# A nanobody against the flagellar protein FliT: supplementary note on interface edits

Target, FliT from Porticoccaceae (possibly one domain of the protein): MNREQIESRERRLEQVIALSQEMLDSADRGQWDEFVSLEQRRRPDMLACFDLPVSATEAPRVRAHIEQLMALNERLTTVLQTAREESARQFRNLQKGRSAVHAYASAG

Binder, the starting nanobody: QVQLVESGGGLVQAGGSLRLSCAASGSTSDIYGMGWYRQAPGKQRELVAVITRGGSTIYADSVEGRSTISSDNAKNTVYLQLSSLKPEDTAVYYCNAQDAGPLEKSGRASYWGQGTQVTVSS

FliT is known as a chaperone for the protein that caps the flagellar filament. The structures and binding effects described here all come from calculation, not from measurement, and whether any of these designs really binds is unknown. Residues are numbered sequentially along each chain as shown.

## The site and the starting contacts

The site on FliT is mostly helical. Its nonpolar surface includes Phe35, Val36, Met46, Leu47, Phe50, Ile66, Leu69, Met70 and Leu80, with Trp32 at one side. Charged residues are interspersed: Glu39, Asp51, Glu67 and Glu74 are acidic, while Arg42, Arg43, Arg63 and Arg84 are basic. A short loop, Leu52 to Val54, completes the surface.

In the starting model, the nanobody's first loop (CDR1) places Tyr32 against Met46, Phe50 and Leu69. The second loop (CDR2) lies near Phe50, Asp51, Arg63 and Ile66. The third and longest loop (CDR3) runs past Phe35, Glu39, Asn73, Thr77, Leu80 and Arg84. Each variant below carries one edit to the working design, meaning the best design so far. An edit joins the working design only if it improves predicted binding.

## First and second loops over the helices

The first variant changes glycine 33 to methionine. Gly33 is in CDR1 and, having no side chain, makes no steady contact with the target. Predicted binding is improved, and the edit is kept. Met33 now rests on the target's Ile66 and Met70, so the likely benefit is a flexible nonpolar side chain covering nonpolar surface that was previously unused.

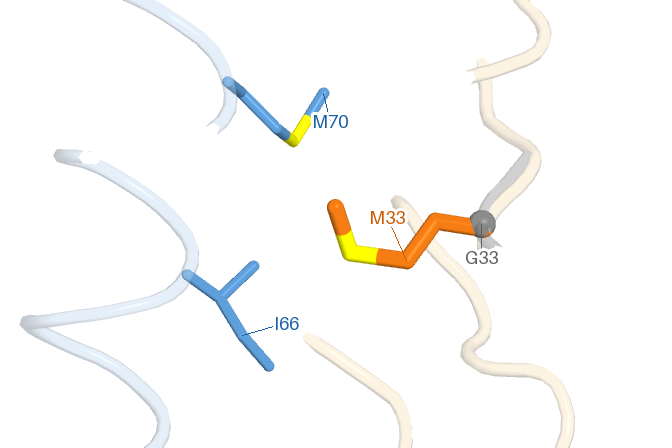
Glycine 33 (gray) to methionine (orange) in the binder, with the target's Ile66 and Met70 in blue. Here and below, any dashes link polar atoms that lie close in one sampled model; a bond that most other predictions lack is treated as absent in the text.

In CDR2, the next edit is isoleucine 58 to glycine. Ile58 packs against the target's Arg63 and Ile66. This variant ranks worse in predicted binding, and Ile58 stays. Gly58 has no steady contact, and the binder's Trp112 also loses its packing on Glu74. A new salt bridge between the binder's Asp30 and the target's Arg43 does not make up the difference. Losing the nonpolar side chain is the probable cause.

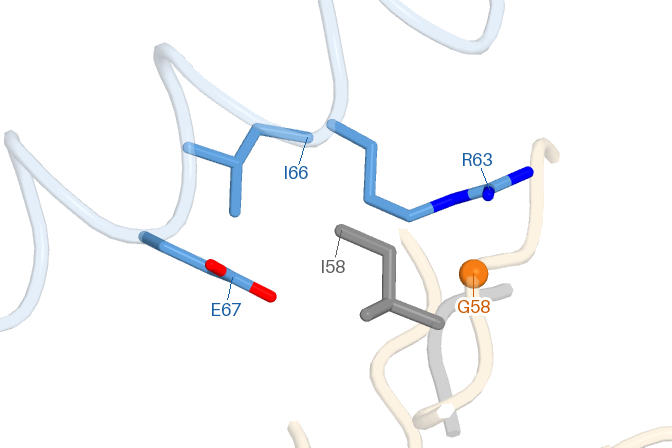
Isoleucine 58 to glycine in the binder, beside the target's Arg63, Ile66 and Glu67.

Tyrosine 32 to serine shrinks a large aromatic residue in CDR1. Tyr32 packs on the target's Met46, Phe50 and Leu69 and hydrogen-bonds to Asn73. Predicted binding is essentially unchanged, so the working design keeps its tyrosine. Ser32 touches only Met46 and Leu47, but other contacts appear: binder Asp30 pairs with target Arg43, binder Leu47 packs on target Glu67, and binder Val50 reaches Ile66. These gains may offset the lost aromatic surface.

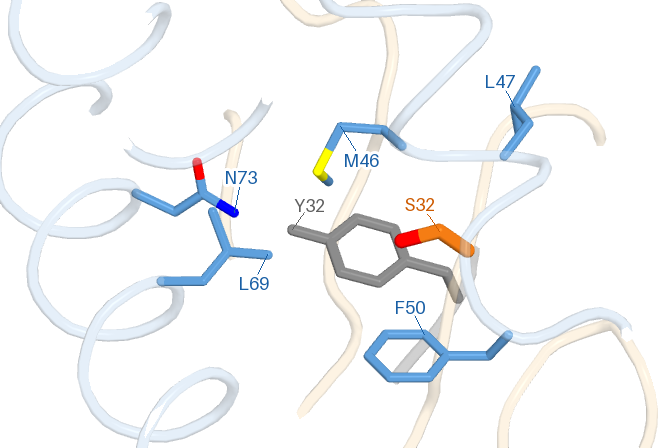
Tyrosine 32 to serine in the binder, near the target's Met46, Leu47, Phe50, Leu69 and Asn73.

The edit serine 56 to arginine, in CDR2, faces the target's short loop. The Ser56 side chain hydrogen-bonds to the backbone of Val54 and packs on the same residue. The variant ranks level with the working design and is not adopted. Arg56 spreads over Leu52, Pro53 and Val54 but gives up the hydrogen bond, so wider packing and a lost polar contact may roughly cancel. Elsewhere, the Asp30 to Arg43 salt bridge and the contact between binder Leu47 and Glu67 appear, while Trp112 loses its packing on Glu74.

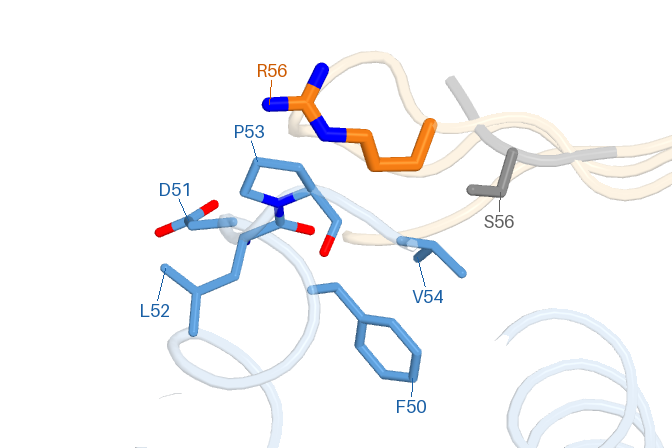
Serine 56 to arginine in the binder, facing the target's Phe50, Asp51, Leu52, Pro53 and Val54.

## The third loop and its neighbor, position 32

Glutamate 104 to leucine alters CDR3. Glu104 sits close to the target's Glu39, which carries the same negative charge. Predicted binding is stronger with the edit, and leucine 104 enters the working design. Leu104 packs on Trp32, Phe35 and Val36, and its backbone hydrogen-bonds to Arg84. Removing a like-charge clash while covering a nonpolar patch probably accounts for the gain. The Asp30 to Arg43 salt bridge also forms, but it appears in variants that gain nothing, so it is a weak explanation.

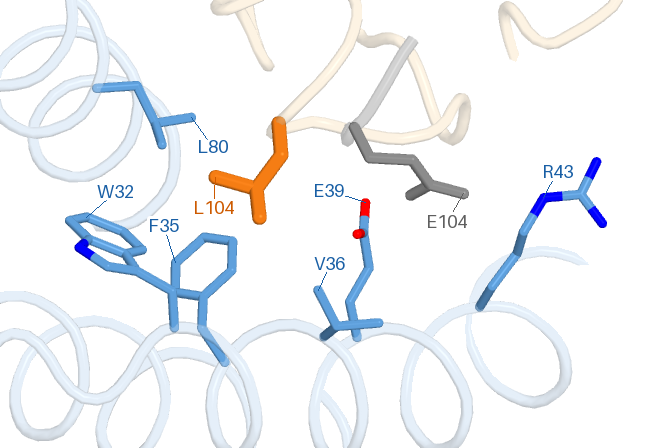
Glutamate 104 to leucine in the binder, with the target's Trp32, Phe35, Val36, Glu39, Arg43 and Leu80.

Position 32 is edited again, this time from tyrosine 32 to isoleucine. The tyrosine still packs on Met46, Phe50 and Leu69 and hydrogen-bonds to Asn73. There is no real change in predicted binding, and the tyrosine remains. Ile32 packs on Met46, Leu47 and Phe50. Binder Met33 gains contact with Phe50 and Ala100 with Met46, while Ile58 loses Val62. One nonpolar surface seems to substitute for another here, even without the hydrogen bond.

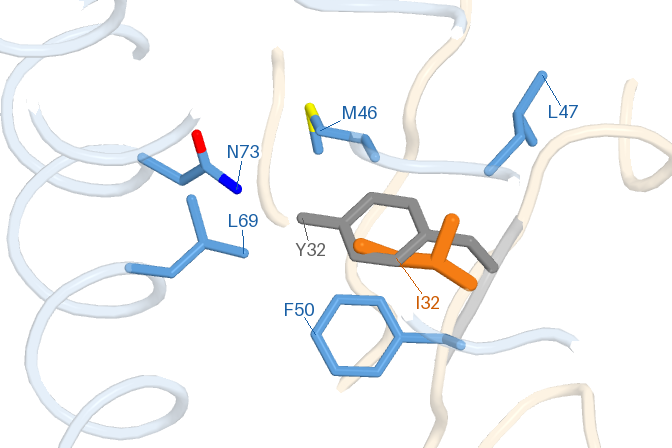
Tyrosine 32 to isoleucine in the binder, near the target's Met46, Leu47, Phe50, Leu69 and Asn73.

Further along CDR3, serine 106 to aspartate puts a negative charge near the target's basic Arg84. Ser106 makes a backbone hydrogen bond to that arginine. Predicted binding is reduced, and the serine is retained. Asp106 has only marginal contact with Arg84. Backbone hydrogen bonds from Gly107 to Gln81 and from Ser110 to Thr77 are lost as well, although Ala100 gains packing on Met46. The opposite charges alone would suggest a benefit, so the disturbed backbone contacts are the likelier reason for the loss.

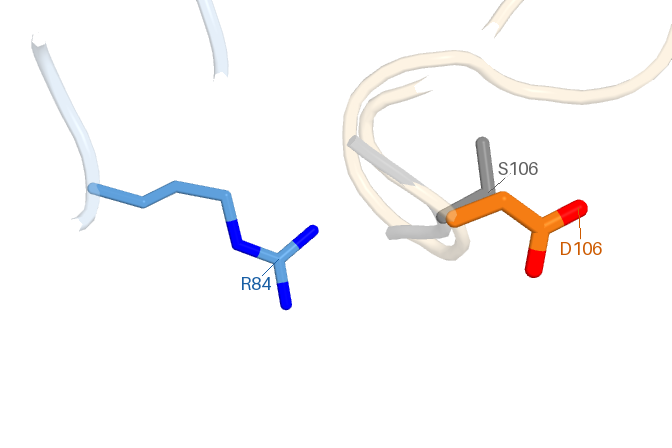
Serine 106 to aspartate in the binder, beside the target's Arg84.

Alanine 109 to aspartate tests the far end of the same loop. Ala109 packs on the target's Asn73 and makes a backbone hydrogen bond to Thr77. This variant ranks lower in predicted binding and is set aside. Asp109 still packs on Asn73 and hydrogen-bonds to Thr77, but Asn96 loses Met70, Gly107 loses its backbone bond to Gln81, and Ser110 loses its hydrogen bond to Glu74. An added negative charge in the neighborhood of acidic Glu74 is a plausible cost.

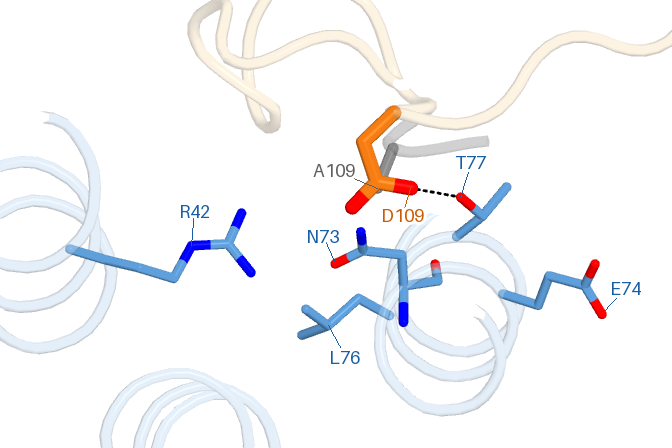
Alanine 109 to aspartate in the binder, near the target's Arg42, Asn73, Glu74, Leu76 and Thr77.

## Contacts across all three loops

Tyrosine 32 to leucine offers another nonpolar side chain in CDR1, in place of the ring that packs on Met46, Phe50 and Leu69 and the hydrogen bond to Asn73. The variant ranks about the same as the working design, which is left as it was. Leu32 packs on Met46, Leu47 and Phe50. Met33 and Arg53 of the binder both gain packing on Phe50, and Arg53 also packs on Asp51, while Ile58 loses Val62 and Asn96 loses Met70. As with isoleucine, nonpolar packing appears to compensate for the missing polar contact.

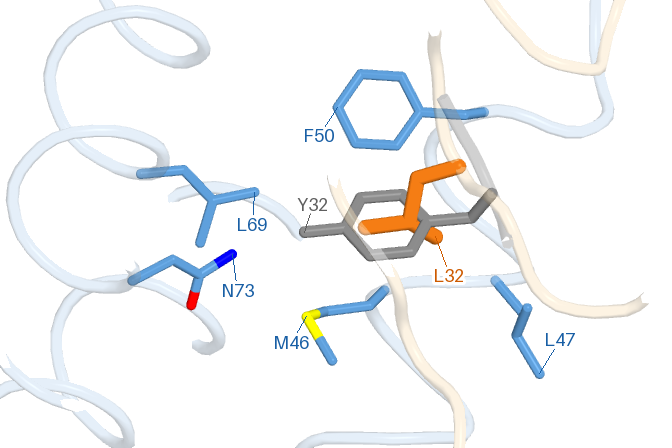
Tyrosine 32 to leucine in the binder, near the target's Met46, Leu47, Phe50, Leu69 and Asn73.

In CDR2, glycine 54 to proline affects a place where the two backbones meet: Gly54 and the target's Phe50 share a backbone-to-backbone hydrogen bond. Predicted binding holds steady, and glycine stays. Pro54 loses that bond and packs on Asp51 instead, an exchange that may leave the balance about even.

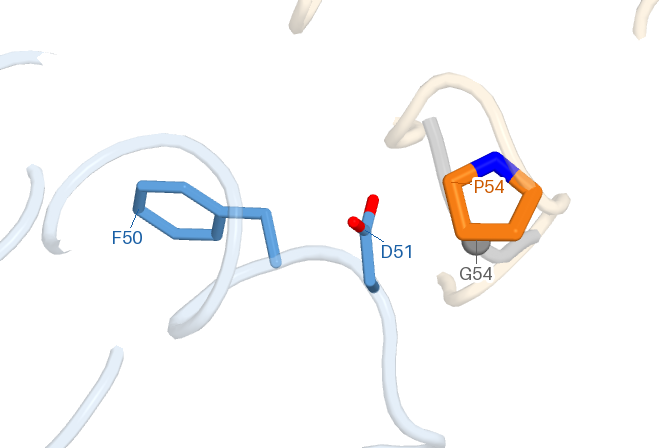
Glycine 54 to proline in the binder, beside the target's Phe50 and Asp51.

Leucine 103 to isoleucine is a subtle change of shape in CDR3. Leu103 packs on the target's Phe35, Glu39 and Leu80, and its backbone hydrogen-bonds to Glu39. The edit makes no clear difference to predicted binding and is not carried forward. Ile103 packs on Met23, Phe35, Leu76 and Leu80 and keeps the backbone bond. Against that, Asn96 loses Met70, Ala100 loses its backbone bond to Arg43, and Leu104 loses Val36. Two nonpolar side chains of equal size probably satisfy this pocket about equally well.

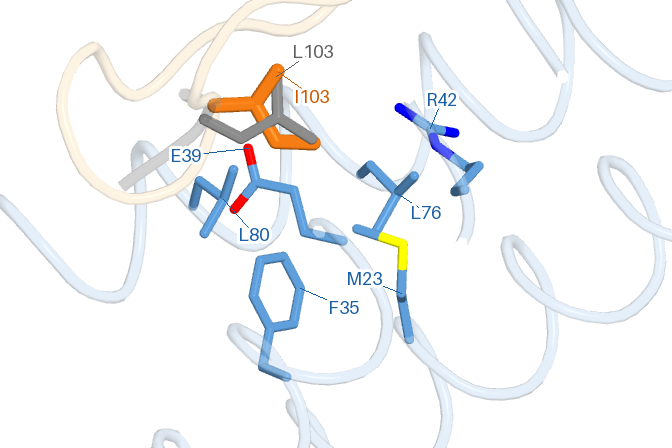
Leucine 103 to isoleucine in the binder, among the target's Met23, Phe35, Glu39, Arg42, Leu76 and Leu80.

## Position 33 and the middle of the third loop

Methionine 33 to arginine replaces the nonpolar CDR1 side chain that packs on the target's Ile66. Predicted binding is far weaker, and methionine is kept. The model no longer settles on a trustworthy placement for the binder, so no new contacts can be described. The likely problem is a positive charge forced against a nonpolar surface.

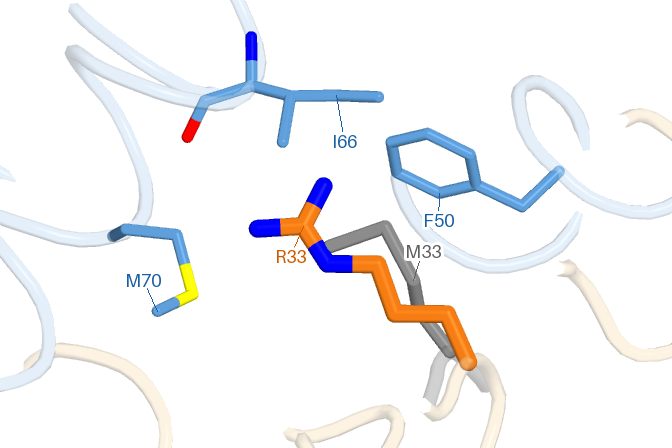
Methionine 33 to arginine in the binder, laid onto the working design's pose, with the target's Phe50, Ile66 and Met70.

Alanine 100 to phenylalanine adds a large aromatic ring in CDR3, where Ala100 makes a backbone hydrogen bond to the target's Arg43. The variant ranks worse in predicted binding, and alanine remains. Phe100 keeps the backbone bond and packs on Met46. Tyr32 gives up Met46 and its hydrogen bond to Asn73 and moves onto Leu47, while Met33 gains Phe50 and the Ser56 side chain hydrogen-bonds to the backbone of Phe50. Crowding by the ring is possible, but these contacts do not fully explain the drop, since other changes at Tyr32 are tolerated.

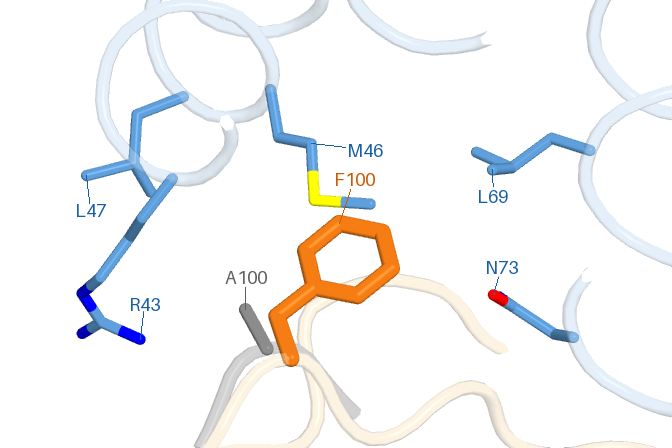
Alanine 100 to phenylalanine in the binder, near the target's Arg43, Met46, Leu47, Leu69 and Asn73.

## Loop edges and the second loop's center

Glycine 107 to alanine adds a single methyl group to CDR3, at a residue whose backbone hydrogen-bonds to the target's Gln81. Predicted binding is unchanged, and the glycine stays. Ala107 loses the hydrogen bond but packs on Leu80 and Arg84, which may be a fair trade.

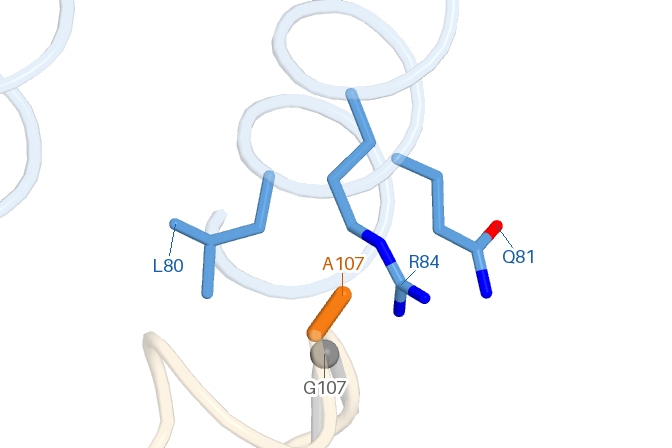
Glycine 107 to alanine in the binder, beside the target's Leu80, Gln81 and Arg84.

At the edge of CDR1, aspartate 30 to tyrosine removes the salt bridge with the target's Arg43. The two versions rank alike, so aspartate is retained. Tyr30 packs on Arg43 and Leu47, while Asn96 loses Met70. Broad aromatic contact seems able to stand in for the charge pair.

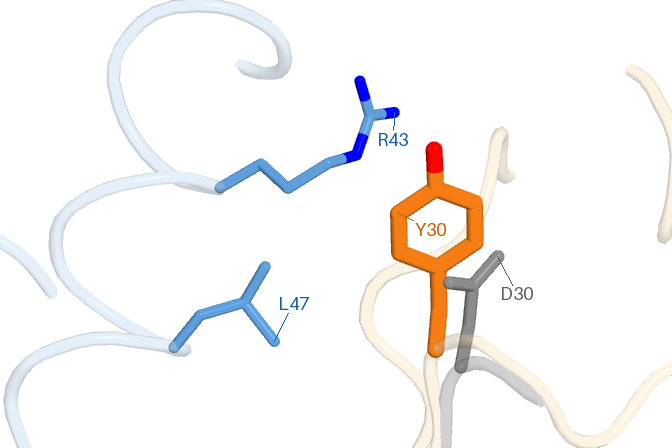
Aspartate 30 to tyrosine in the binder, next to the target's Arg43 and Leu47.

Tyrosine 59 to phenylalanine removes one hydroxyl group from CDR2. Tyr59 comes only marginally near the target's Arg63. Predicted binding shows no meaningful shift, and the tyrosine is left in place. Phe59 makes a backbone hydrogen bond to Arg63. The missing hydroxyl had no noted contact with the target, which fits the flat result.

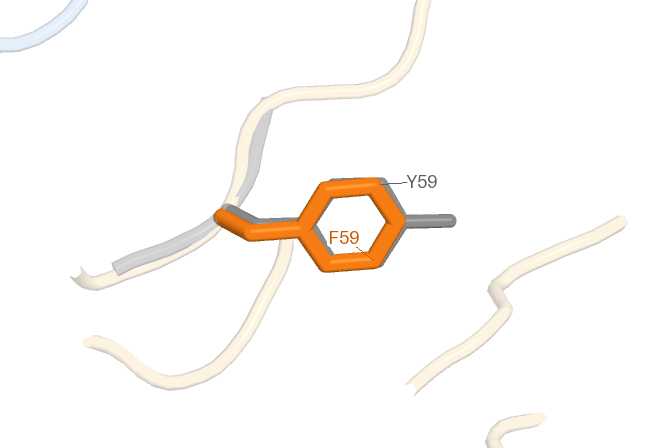
Tyrosine 59 to phenylalanine in the binder, with no target residue close enough to be drawn.

Threonine 52 to leucine changes the center of CDR2. The Thr52 side chain hydrogen-bonds to the backbone of the target's Phe50 and packs on that residue. The variant ranks better in predicted binding, and leucine 52 joins the working design. Leu52 still packs on Phe50, without the hydrogen bond, and Asn96 loses Met70. A larger nonpolar side chain probably suits the aromatic ring, though the contacts alone do not show why the gain outweighs the losses.

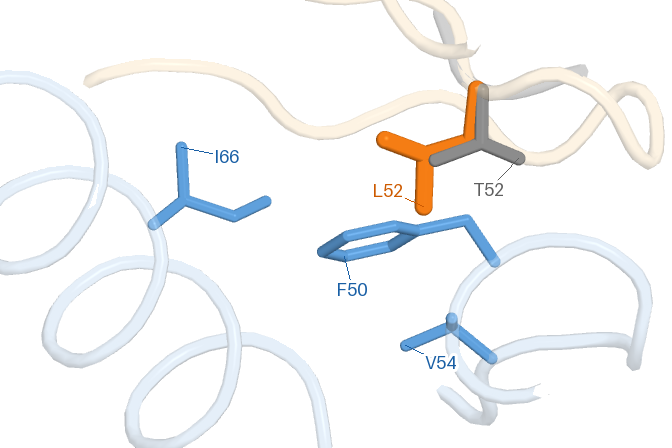
Threonine 52 to leucine in the binder, near the target's Phe50, Val54 and Ile66.

Tyrosine 32 to phenylalanine keeps the aromatic ring in CDR1 but removes the hydroxyl, and with it the hydrogen bond to Asn73. Predicted binding is about the same, and tyrosine stays. Phe32 packs on Met46, Phe50 and Leu69 just as Tyr32 does, so the hydrogen bond seems to contribute little here.

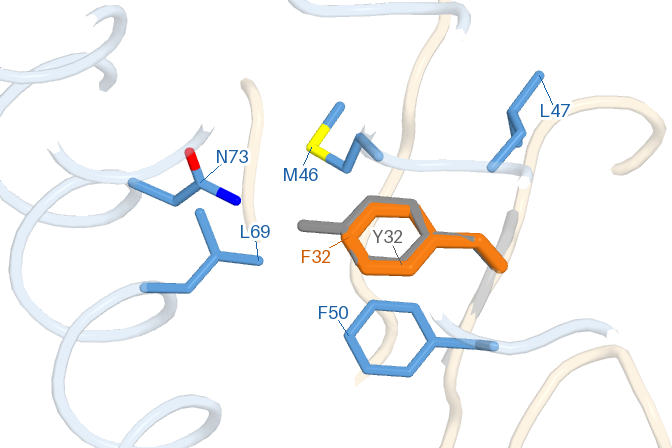
Tyrosine 32 to phenylalanine in the binder, near the target's Met46, Leu47, Phe50, Leu69 and Asn73.

## The resulting interface and what the site favors

The best design overall carries methionine 33, leucine 52 and leucine 104, and its predicted binding is far stronger than that of the starting nanobody.

Binder, the final design: QVQLVESGGGLVQAGGSLRLSCAASGSTSDIYMMGWYRQAPGKQRELVAVILRGGSTIYADSVEGRSTISSDNAKNTVYLQLSSLKPEDTAVYYCNAQDAGPLLKSGRASYWGQGTQVTVSS

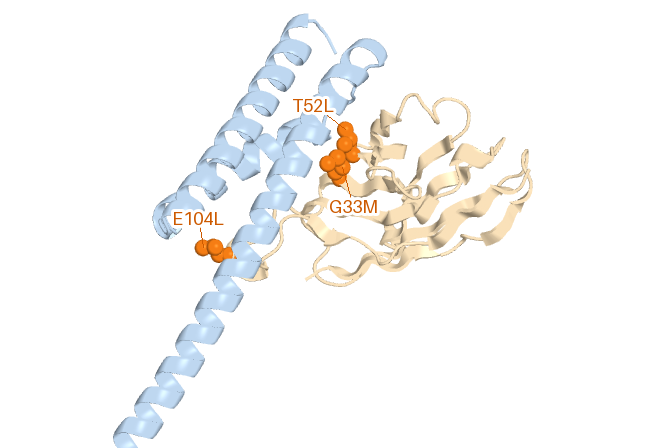
The whole final complex, with the target in pale blue, the binder in pale orange and the side chains that differ from the start as orange spheres.

The predictions favor a binder that meets this face of FliT with nonpolar side chains at a few central positions. Position 33 wants a nonpolar side chain such as methionine over Ile66 and Met70; glycine leaves that surface uncovered, and arginine is strongly disfavored. Position 52 does better with leucine than threonine against Phe50. Position 104 favors leucine over glutamate, near Trp32, Phe35 and Val36 and close to acidic Glu39. Position 58 needs more than glycine, and isoleucine serves it well beside Arg63. At position 103, leucine and isoleucine are predicted to do equally well.

Other positions are more forgiving. Position 32 accepts tyrosine, phenylalanine, leucine, isoleucine and even serine with little predicted effect, so its many contacts overstate its importance. The tested changes at 30, 54, 56, 59 and 107 are also close to neutral, which suggests that a single hydrogen bond or salt bridge there can be replaced by packing.

The things to avoid are mostly in the third loop. Aspartate is unfavorable at 106 and 109, where backbone hydrogen bonds to the target are disturbed, and phenylalanine is unfavorable at 100, for reasons that remain partly unclear. On these predictions, the safest course is to fill nonpolar gaps, keep charge away from the nonpolar center and leave the third loop's backbone contacts intact.